# Shaping a minibinder against an anti-sigma factor antagonist

The target is the anti-sigma factor antagonist of *Arsenicicoccus piscis*.

Target sequence: MKLQITTADHEHLAVLAVTGEIDIATSTQLRQAIDEVVRAGAIDVVLDLRQVTFMDSSGLSVVVGRLKMLRRVDGRLSVVGADAKIRRIFEVTGLDQVVPLYDTVEEVPELGGHRPAPASRAGRDAGLIVEP

Starting binder: DDDDDWEIEAMLYLMEWLKDVWRELKKILKKAKKKGKKKAAKRIREKFEFLKEFLKDAKKKFKKVLKKRKKRR

Predicted starting complex, target first:
Amino acid sequence: MKLQITTADHEHLAVLAVTGEIDIATSTQLRQAIDEVVRAGAIDVVLDLRQVTFMDSSGLSVVVGRLKMLRRVDGRLSVVGADAKIRRIFEVTGLDQVVPLYDTVEEVPELGGHRPAPASRAGRDAGLIVEP
Amino acid sequence: DDDDDWEIEAMLYLMEWLKDVWRELKKILKKAKKKGKKKAAKRIREKFEFLKEFLKDAKKKFKKVLKKRKKRR
């Protein structure tokens, strides 16, 4: 399956709507799409994963690497619309602590106006989360 | 440098992150077993198995990236 990525502005958010599977064959395409919006000046990036059906370690390495890059410029990376399978990957790996997960783009708070919400208490009881 | 440098950096960071999660999960499993919490221990073991497979996958792909870099050098 090919990966399809479309970009759109939603207020001050750069939203990348991703369709397909994110794996070793497609992960470079995702990285390049993120780098393109950042090069154009975006510092508040959202990955819309509603139509993503699979993600592996190559996909997660892109997410982590681009998060690290965005943090150097006081930006952020958020995820919306991940289904239960994809959400579980973030939760089990603990990456939901540093990449906020929302259901919709409208739920993403303004950058700088709100601090990111801490991970849920249920996740903390499972022991994958260390309080700041 | 080139695309290989970003791959190495990103995969190293991911693997270090996953190893830290593994260590924390191990501590929590020991506590759950000590307190006799069977349901919690089962859920934690399932997370172990998922994380174990994910870490194996990350290590495999990292070795592939290192082999490409040595060959291209």
């Amino acid at each position: 399956m090919k990966l399809q990525i479309t970009t759109a502005d939603h207020e001050h958010l750069a939203v990348l709507a991703v369709t397909g599977e994110i794996d070793i064959a497609t992960s470079t395409q995702l990285r390049q799409a993120i780098d393109e919006v950042v090069r154009a000046g975006a510092i508040d990036v959202v990955l819309d994963l509603r139509q993503v059906t699979f993600m592996d370690s190559s996909g997660l390495s892109v997410v982590v690497g681009r998060l690290k890059m965005l943090r150097r410029v006081d930006g952020r990376l958020s995820v919306v619309g991940a289904d239960a399978k994809i959400r579980r990957i973030f939760e089990v790996t603990g990456l939901d602590q540093v990449v906020p997960l929302y259901d919709t783009v409208e739920e993403v708070p303004e950058l700088g106006g709100h601090r990111p919400a801490p991970a849920s208490r249920a996740g903390r009881d499972a022991g994958l989360i260390v309080e700041p | 440098d080139d695309d290989d440098d970003w791959e190495i950096e990103a995969m190293l960071y991911l693997m270090e992150w996953l190893k830290d999660v593994w260590r924390e999960l191990k501590k929590i499993l020991k506590k759950a077993k000590k307190k006799g919490k069977k349901k919690a221990a089962k859920r934690i073991r399932e997370k172990f198995e998922f994380l174990k497979e994910f870490l194996k996958d990350a290590k495999k792909k990292f070795k592939k990236v290192l082999k490409k870099r040595k060959k291209r050098r």

Every structure and binding outcome here is a computed prediction, and nothing has been measured.

## Trial 1: V21R

Before we order binder variant V21R, tell me: is it predicted to hurt binding? No, it helps greatly and becomes the running best.

Valine, on the binder's first helix, only grazes the target. Arginine packs against target V92, T93 and G94 and hydrogen-bonds to the backbone of E91 and V92. Carbonyls are often exposed where a helix ends, which probably suits this long hydrogen-bond donor.

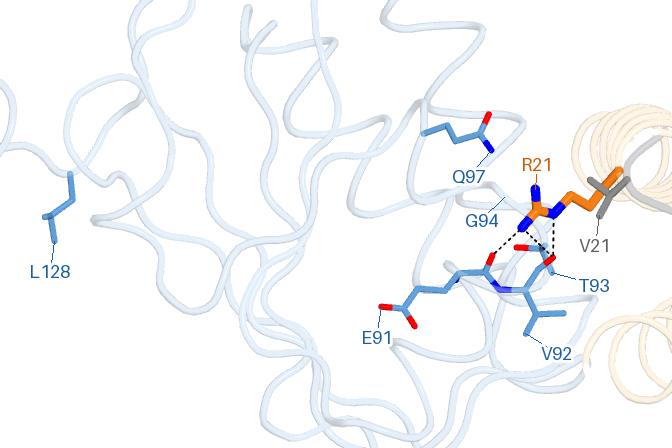
V21R near target E91, V92, T93 and G94, with the old side chain gray, the new one orange and target residues blue. Only one of the repeated predictions is pictured each time, with dashes for its possible hydrogen bonds; only those that persist from model to model count as bonds in the text.

## Trial 2: D20A

Does D20A compromise predicted binding? No, it roughly matches the running best, which stays.

The aspartate has no stable target contact and alanine merely brushes target D125, so little seems at stake.

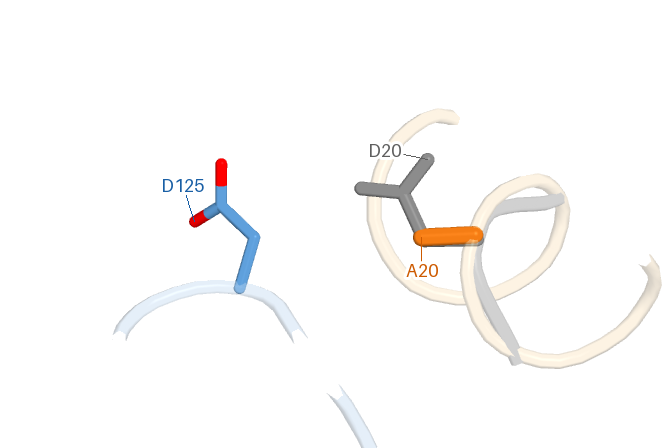
D20A near target D125, with the old binder overlaid on the new pose.

## Trial 3: L18N, F54D, A58L

True or false: L18N with F54D and A58L is predicted to outperform the running best? False, it falls far short.

Binder L18 rests on target T93, and F54, on the second helix, against D56, S57, L60 and I89. The variant cannot be placed reliably. An aspartate facing hydrophobic residues and acidic D56 is a plausible culprit, though all three substitutions remain suspects.

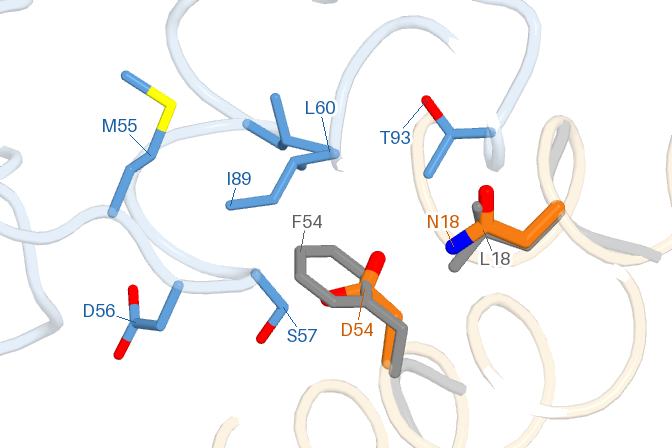
F54D and L18N, overlaid on the earlier pose, near target D56, L60, I89 and T93.

## Trial 4: L14F, L25V, F50Y

Would you estimate that L14F, L25V and F50Y together improve, impair or maintain binding? The prediction is that they impair it.

Binder F14 keeps leucine's contacts with target S57, L60 and S61, adding V64 and L95. However, Y50 retains only target V92, losing R88 and I89, and V25 loses a marginal touch. The losses may outweigh the gains, but blame cannot be assigned.

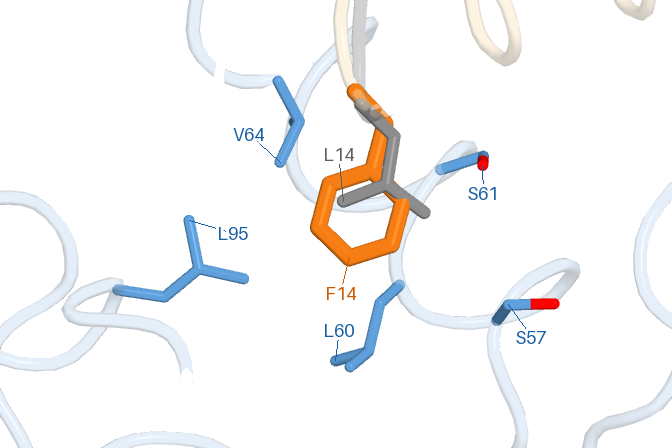
L14F beside target S57, L60, S61, V64 and L95.

## Trial 5: L18M, R21Q, K61E

In what direction, if any, would L18M, R21Q and K61E move predicted binding? Sharply downward.

Binder M18 still meets target T93, but Q21 lacks arginine's backbone hydrogen bonds. K61 packs on target I24 and forms a salt bridge with D56, whereas E61 puts like charges together. Both lost interactions probably matter.

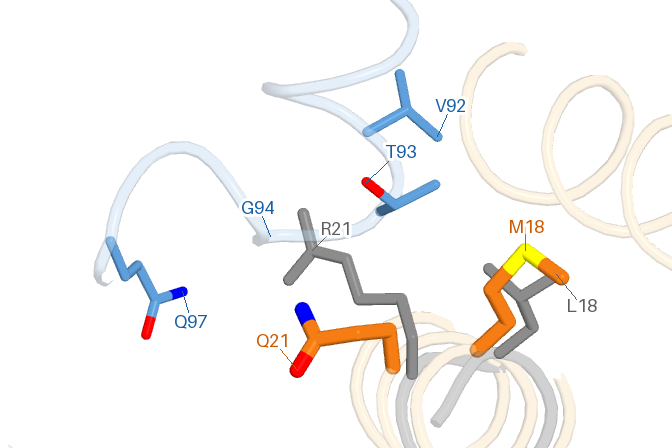
R21Q and L18M near target V92, T93 and G94, with the old binder overlaid on the new pose.

## Trial 6: R21S, K47I, L51H

Are R21S, K47I and L51H together predicted to hurt binding? Yes, severely.

No trustworthy pose emerges. Serine is presumably too short to replace binder R21's hydrogen bonds, but K47's packing on target V92 and L51's on T93 are also put at risk.

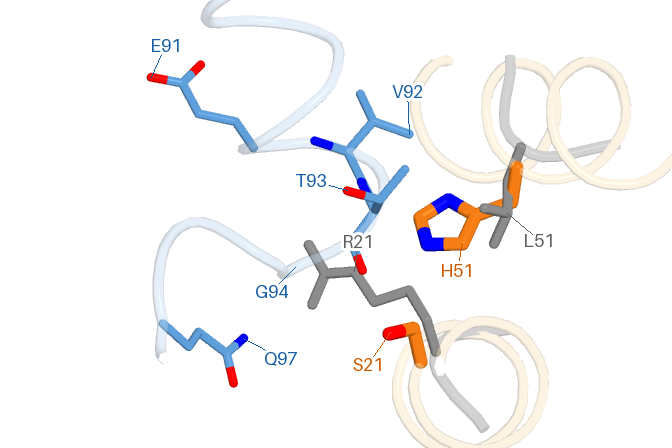
R21S and L51H, overlaid on the earlier pose, near target E91, V92 and T93.

## Trial 7: L18M, L25D, F54W

Do L18M, L25D and F54W compromise modelled binding relative to the running best? Yes, badly.

Binder M18 and W54 keep their predecessors' partners, and D25 has none. Yet the unchanged R21 loses both backbone hydrogen bonds. Perhaps the bulkier tryptophan, or a charge replacing leucine, shifts how the helices sit.

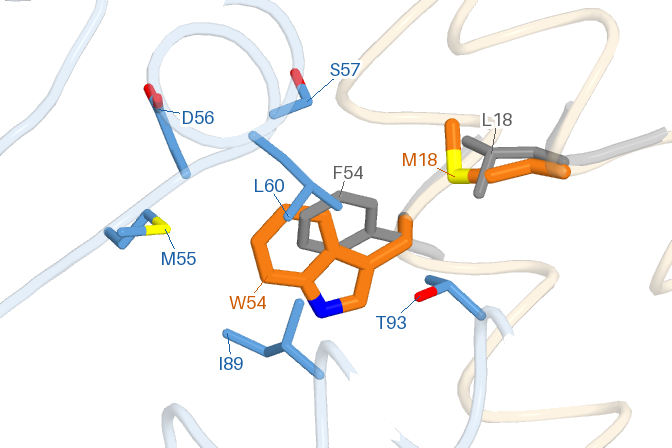
F54W and L18M near target D56, L60, I89 and T93.

## Trial 8: F50L, K61E, K64R

True or false: F50L with K61E and K64R should beat the running best? False, it is predicted to underperform.

Binder R64 keeps lysine's contact with target I24, while L50 holds only V92. E61 again trades the salt bridge to target D56 for repulsion, a likely contributor.

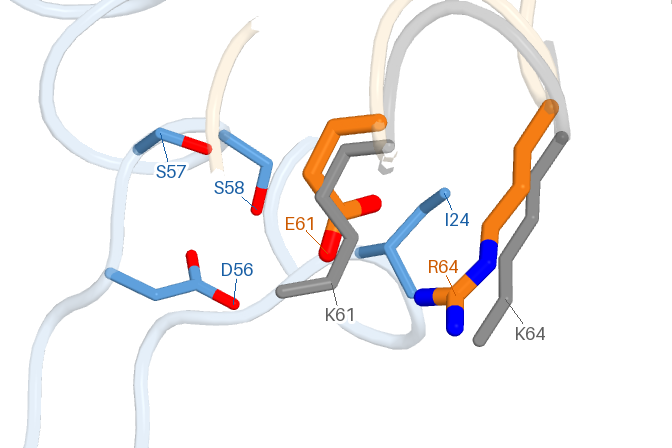
K61E and K64R near target I24 and D56.

## Trial 9: D3E, L18T, K61T

What is your estimate for D3E, L18T and K61T: improved, impaired or maintained binding? Likely impaired.

Binder E3 preserves the salt bridge to target R31, but T18 no longer reaches T93. T61 gives up target I24 and D56 for a hydrogen bond to S57 and contact with S58. Shortening these two side chains may cost too much packing.

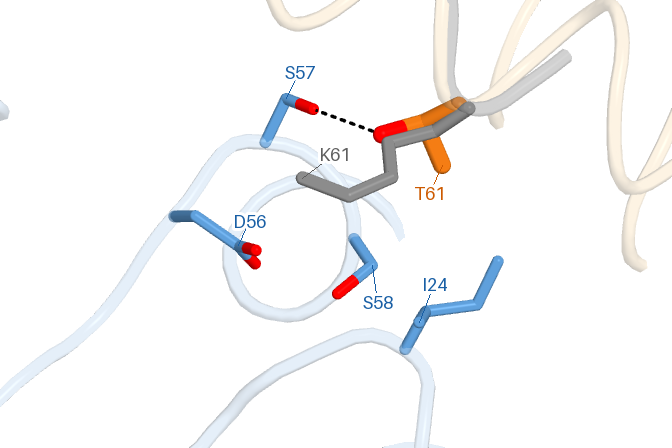
K61T near target I24, D56, S57 and S58.

## Trial 10: D3L, E9Q, A58E

Which way would D3L, E9Q and A58E move predicted binding? Far downward.

Binder E58 gains hydrogen bonds to target S57 and S61. But L3 forfeits the salt bridge to target R31, Q9 loses a faint contact with K68, and binder W6 and M11 lose their packing. The new bonds apparently cannot compensate for a loosened first helix.

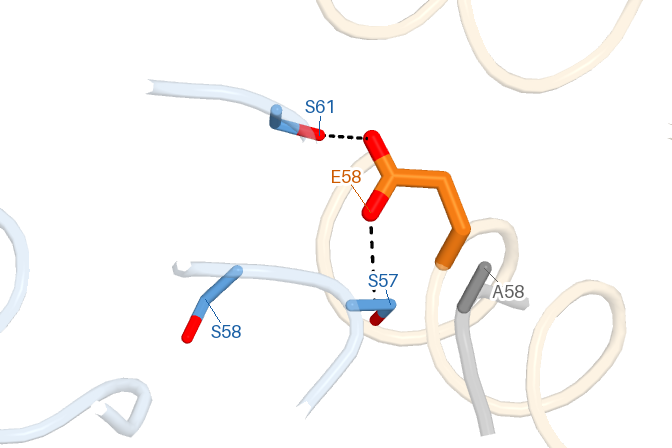
A58E beside target S57, S58 and S61.

## Trial 11: F54K

Before ordering F54K, should we expect it to hurt binding? Yes, the predicted loss is large.

With this substitution alone, the binder has no dependable pose. Although lysine could pair with target D56, it replaces a ring lying against L60 and I89. Together with trial 3, this suggests that the site resists either charge.

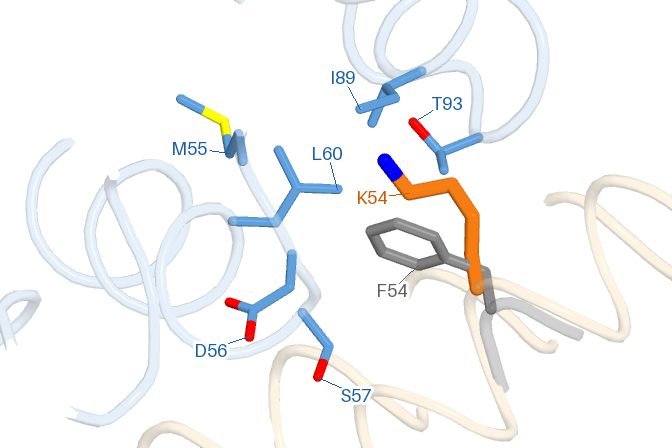
F54K, overlaid on the earlier pose, near target D56, L60 and I89.

## Trial 12: F50L

Does F50L alone compromise predicted binding? No, it about matches the running best, which we keep.

Leucine retains target R88 and V92 while losing I89, so the ring seems dispensable. Trial 8's decline therefore more likely involves K61E or K64R.

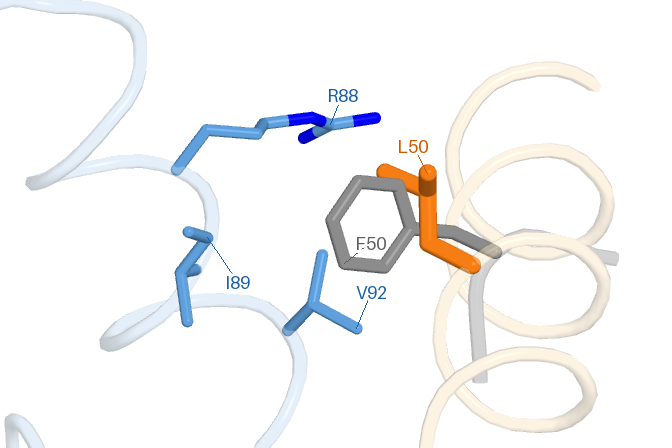
F50L beside target R88, I89 and V92.

## Trial 13: L51M

True or false: L51M is predicted to outperform the running best? False, it does worse.

Methionine keeps leucine's contact with target T93 and adds V92, so the contacts do not explain the decline.

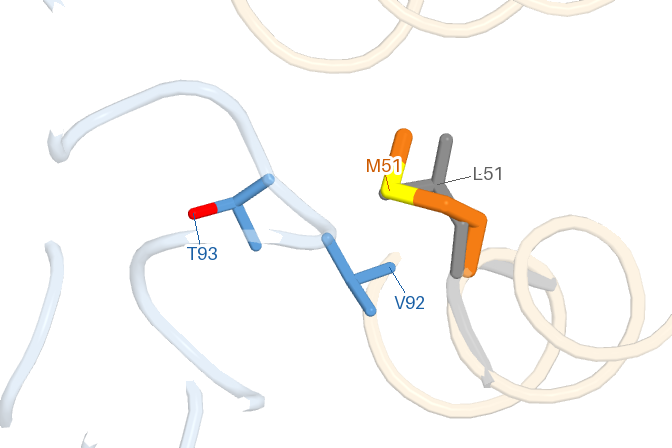
L51M near target V92 and T93, with the old binder overlaid on the new pose.

## Trial 14: W6I, M11A, F50E

Do W6I, M11A and F50E improve, impair or maintain binding, by your estimate? They are predicted to improve it, and all three enter the running best.

Binder I6 keeps target R31 but loses V62, A11 largely withdraws from S61, and E7 gains a hydrogen bond to T28. E50 forms a salt bridge with target R88 while still packing on V92. Charge pairing and a less crowded first helix may both help, though neither is tested alone.

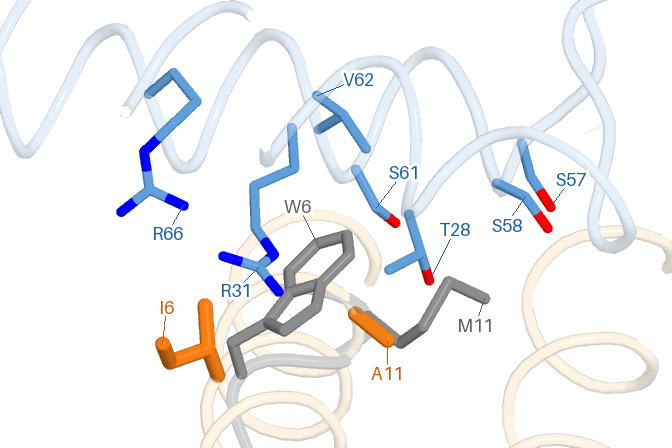
W6I and M11A near target T28, R31, S61 and V62.

## Trial 15: L14F, E24Q, R43N

Where would L14F, E24Q and R43N move predicted binding? Essentially nowhere, so the running best stands.

Binder F14 touches the same target residues as leucine, and position 43 stays off the interface. Q24 gains a hydrogen bond to target Q97 without evident net benefit.

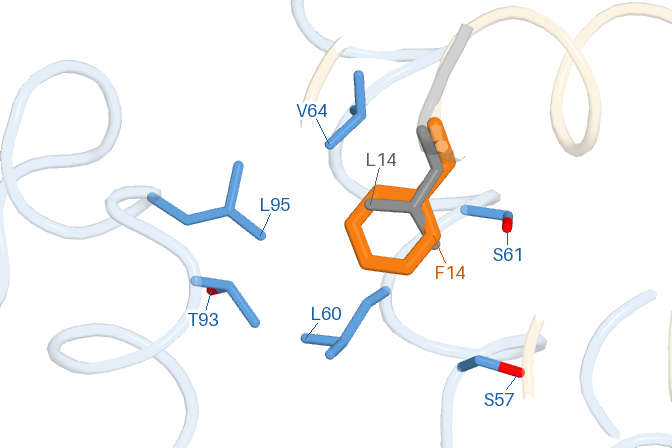
L14F beside target S57, L60, S61 and V64.

## Trial 16: L14F, F54I, K61Y

Would L14F with F54I and K61Y hurt binding in the prediction? No, the set helps and becomes the running best.

Binder F14 again keeps leucine's partners. I54 leaves target D56, L60 and I89, packs on V92 and T93, and makes a backbone hydrogen bond to S57. Y61 surrenders the salt bridge but spreads across target I24, S57, S58 and S61, so broad packing may replace charge pairing. L14F has appeared in worse, equal and better variants, which hints that the gain lies with its companions.

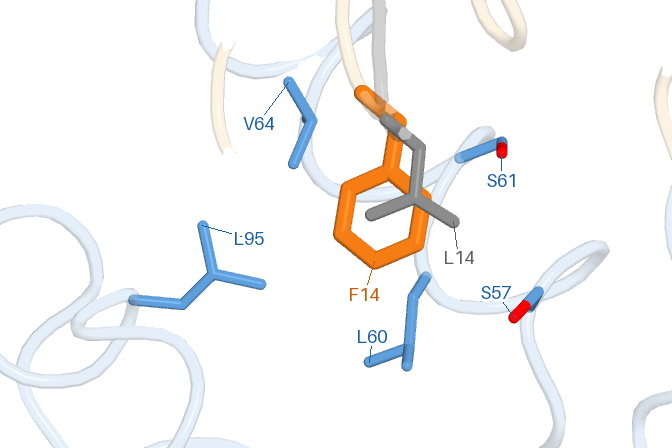
L14F among target S57, L60, S61, V64 and L95.

## Trial 17: W17I

Does W17I compromise predicted binding? No, the two roughly tie, and W17 stays.

Isoleucine loses the hydrogen bond to target T93's backbone and the contact with V98, but keeps L95 and adds V64. Hydrophobic packing may be enough here.

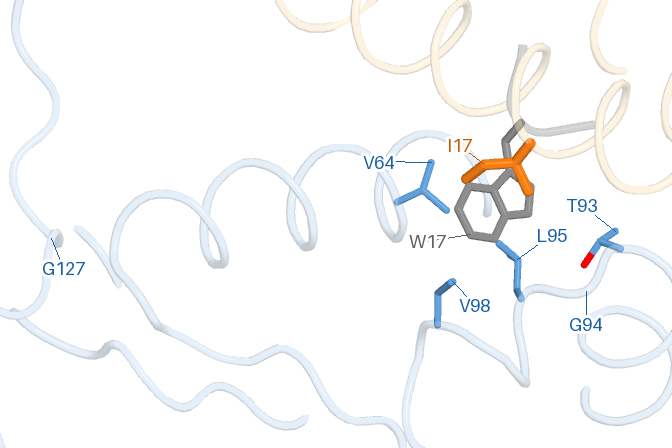
W17I near target V64, T93, L95 and V98.

## What the target wants

The best design comes from trial 16 and carries W6I, M11A, L14F, V21R, F50E, F54I and K61Y. Its interface is confidently modelled, and its predicted binding is far better than the starting binder's.

Final binder: DDDDDIEIEAALYFMEWLKDRWRELKKILKKAKKKGKKKAAKRIREKFEELKEILKDAKKYFKKVLKKRKKRR

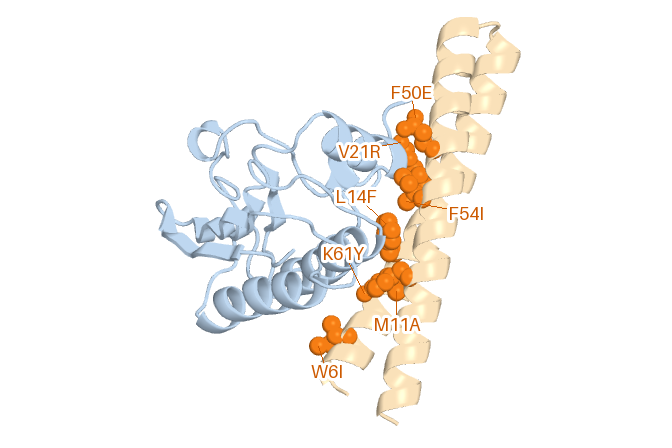
The final complex, with the target pale blue, the binder pale orange and substituted side chains as orange spheres.

Above all, the predictions favor arginine at binder position 21, reaching the backbone of target E91 and V92. They favor hydrophobic side chains at binder 14 (leucine or phenylalanine), 17 (tryptophan or isoleucine) and 54 (phenylalanine or isoleucine), covering the surface around target L60, V64, V92, T93 and L95. Leucine looks safest at binder 18 and 51, against target T93, although 18 is never varied alone.

Around that core, the favored designs pair binder D3 with target R31 and binder E50 with target R88, and place tyrosine or lysine at binder 61, beside target I24.

The predictions argue against lysine at binder 54 and methionine at 51. With less certainty, since these come in combinations, they discourage aspartate or tryptophan at 54, glutamate at 61, shorter residues at 21 and removing the charge at 3.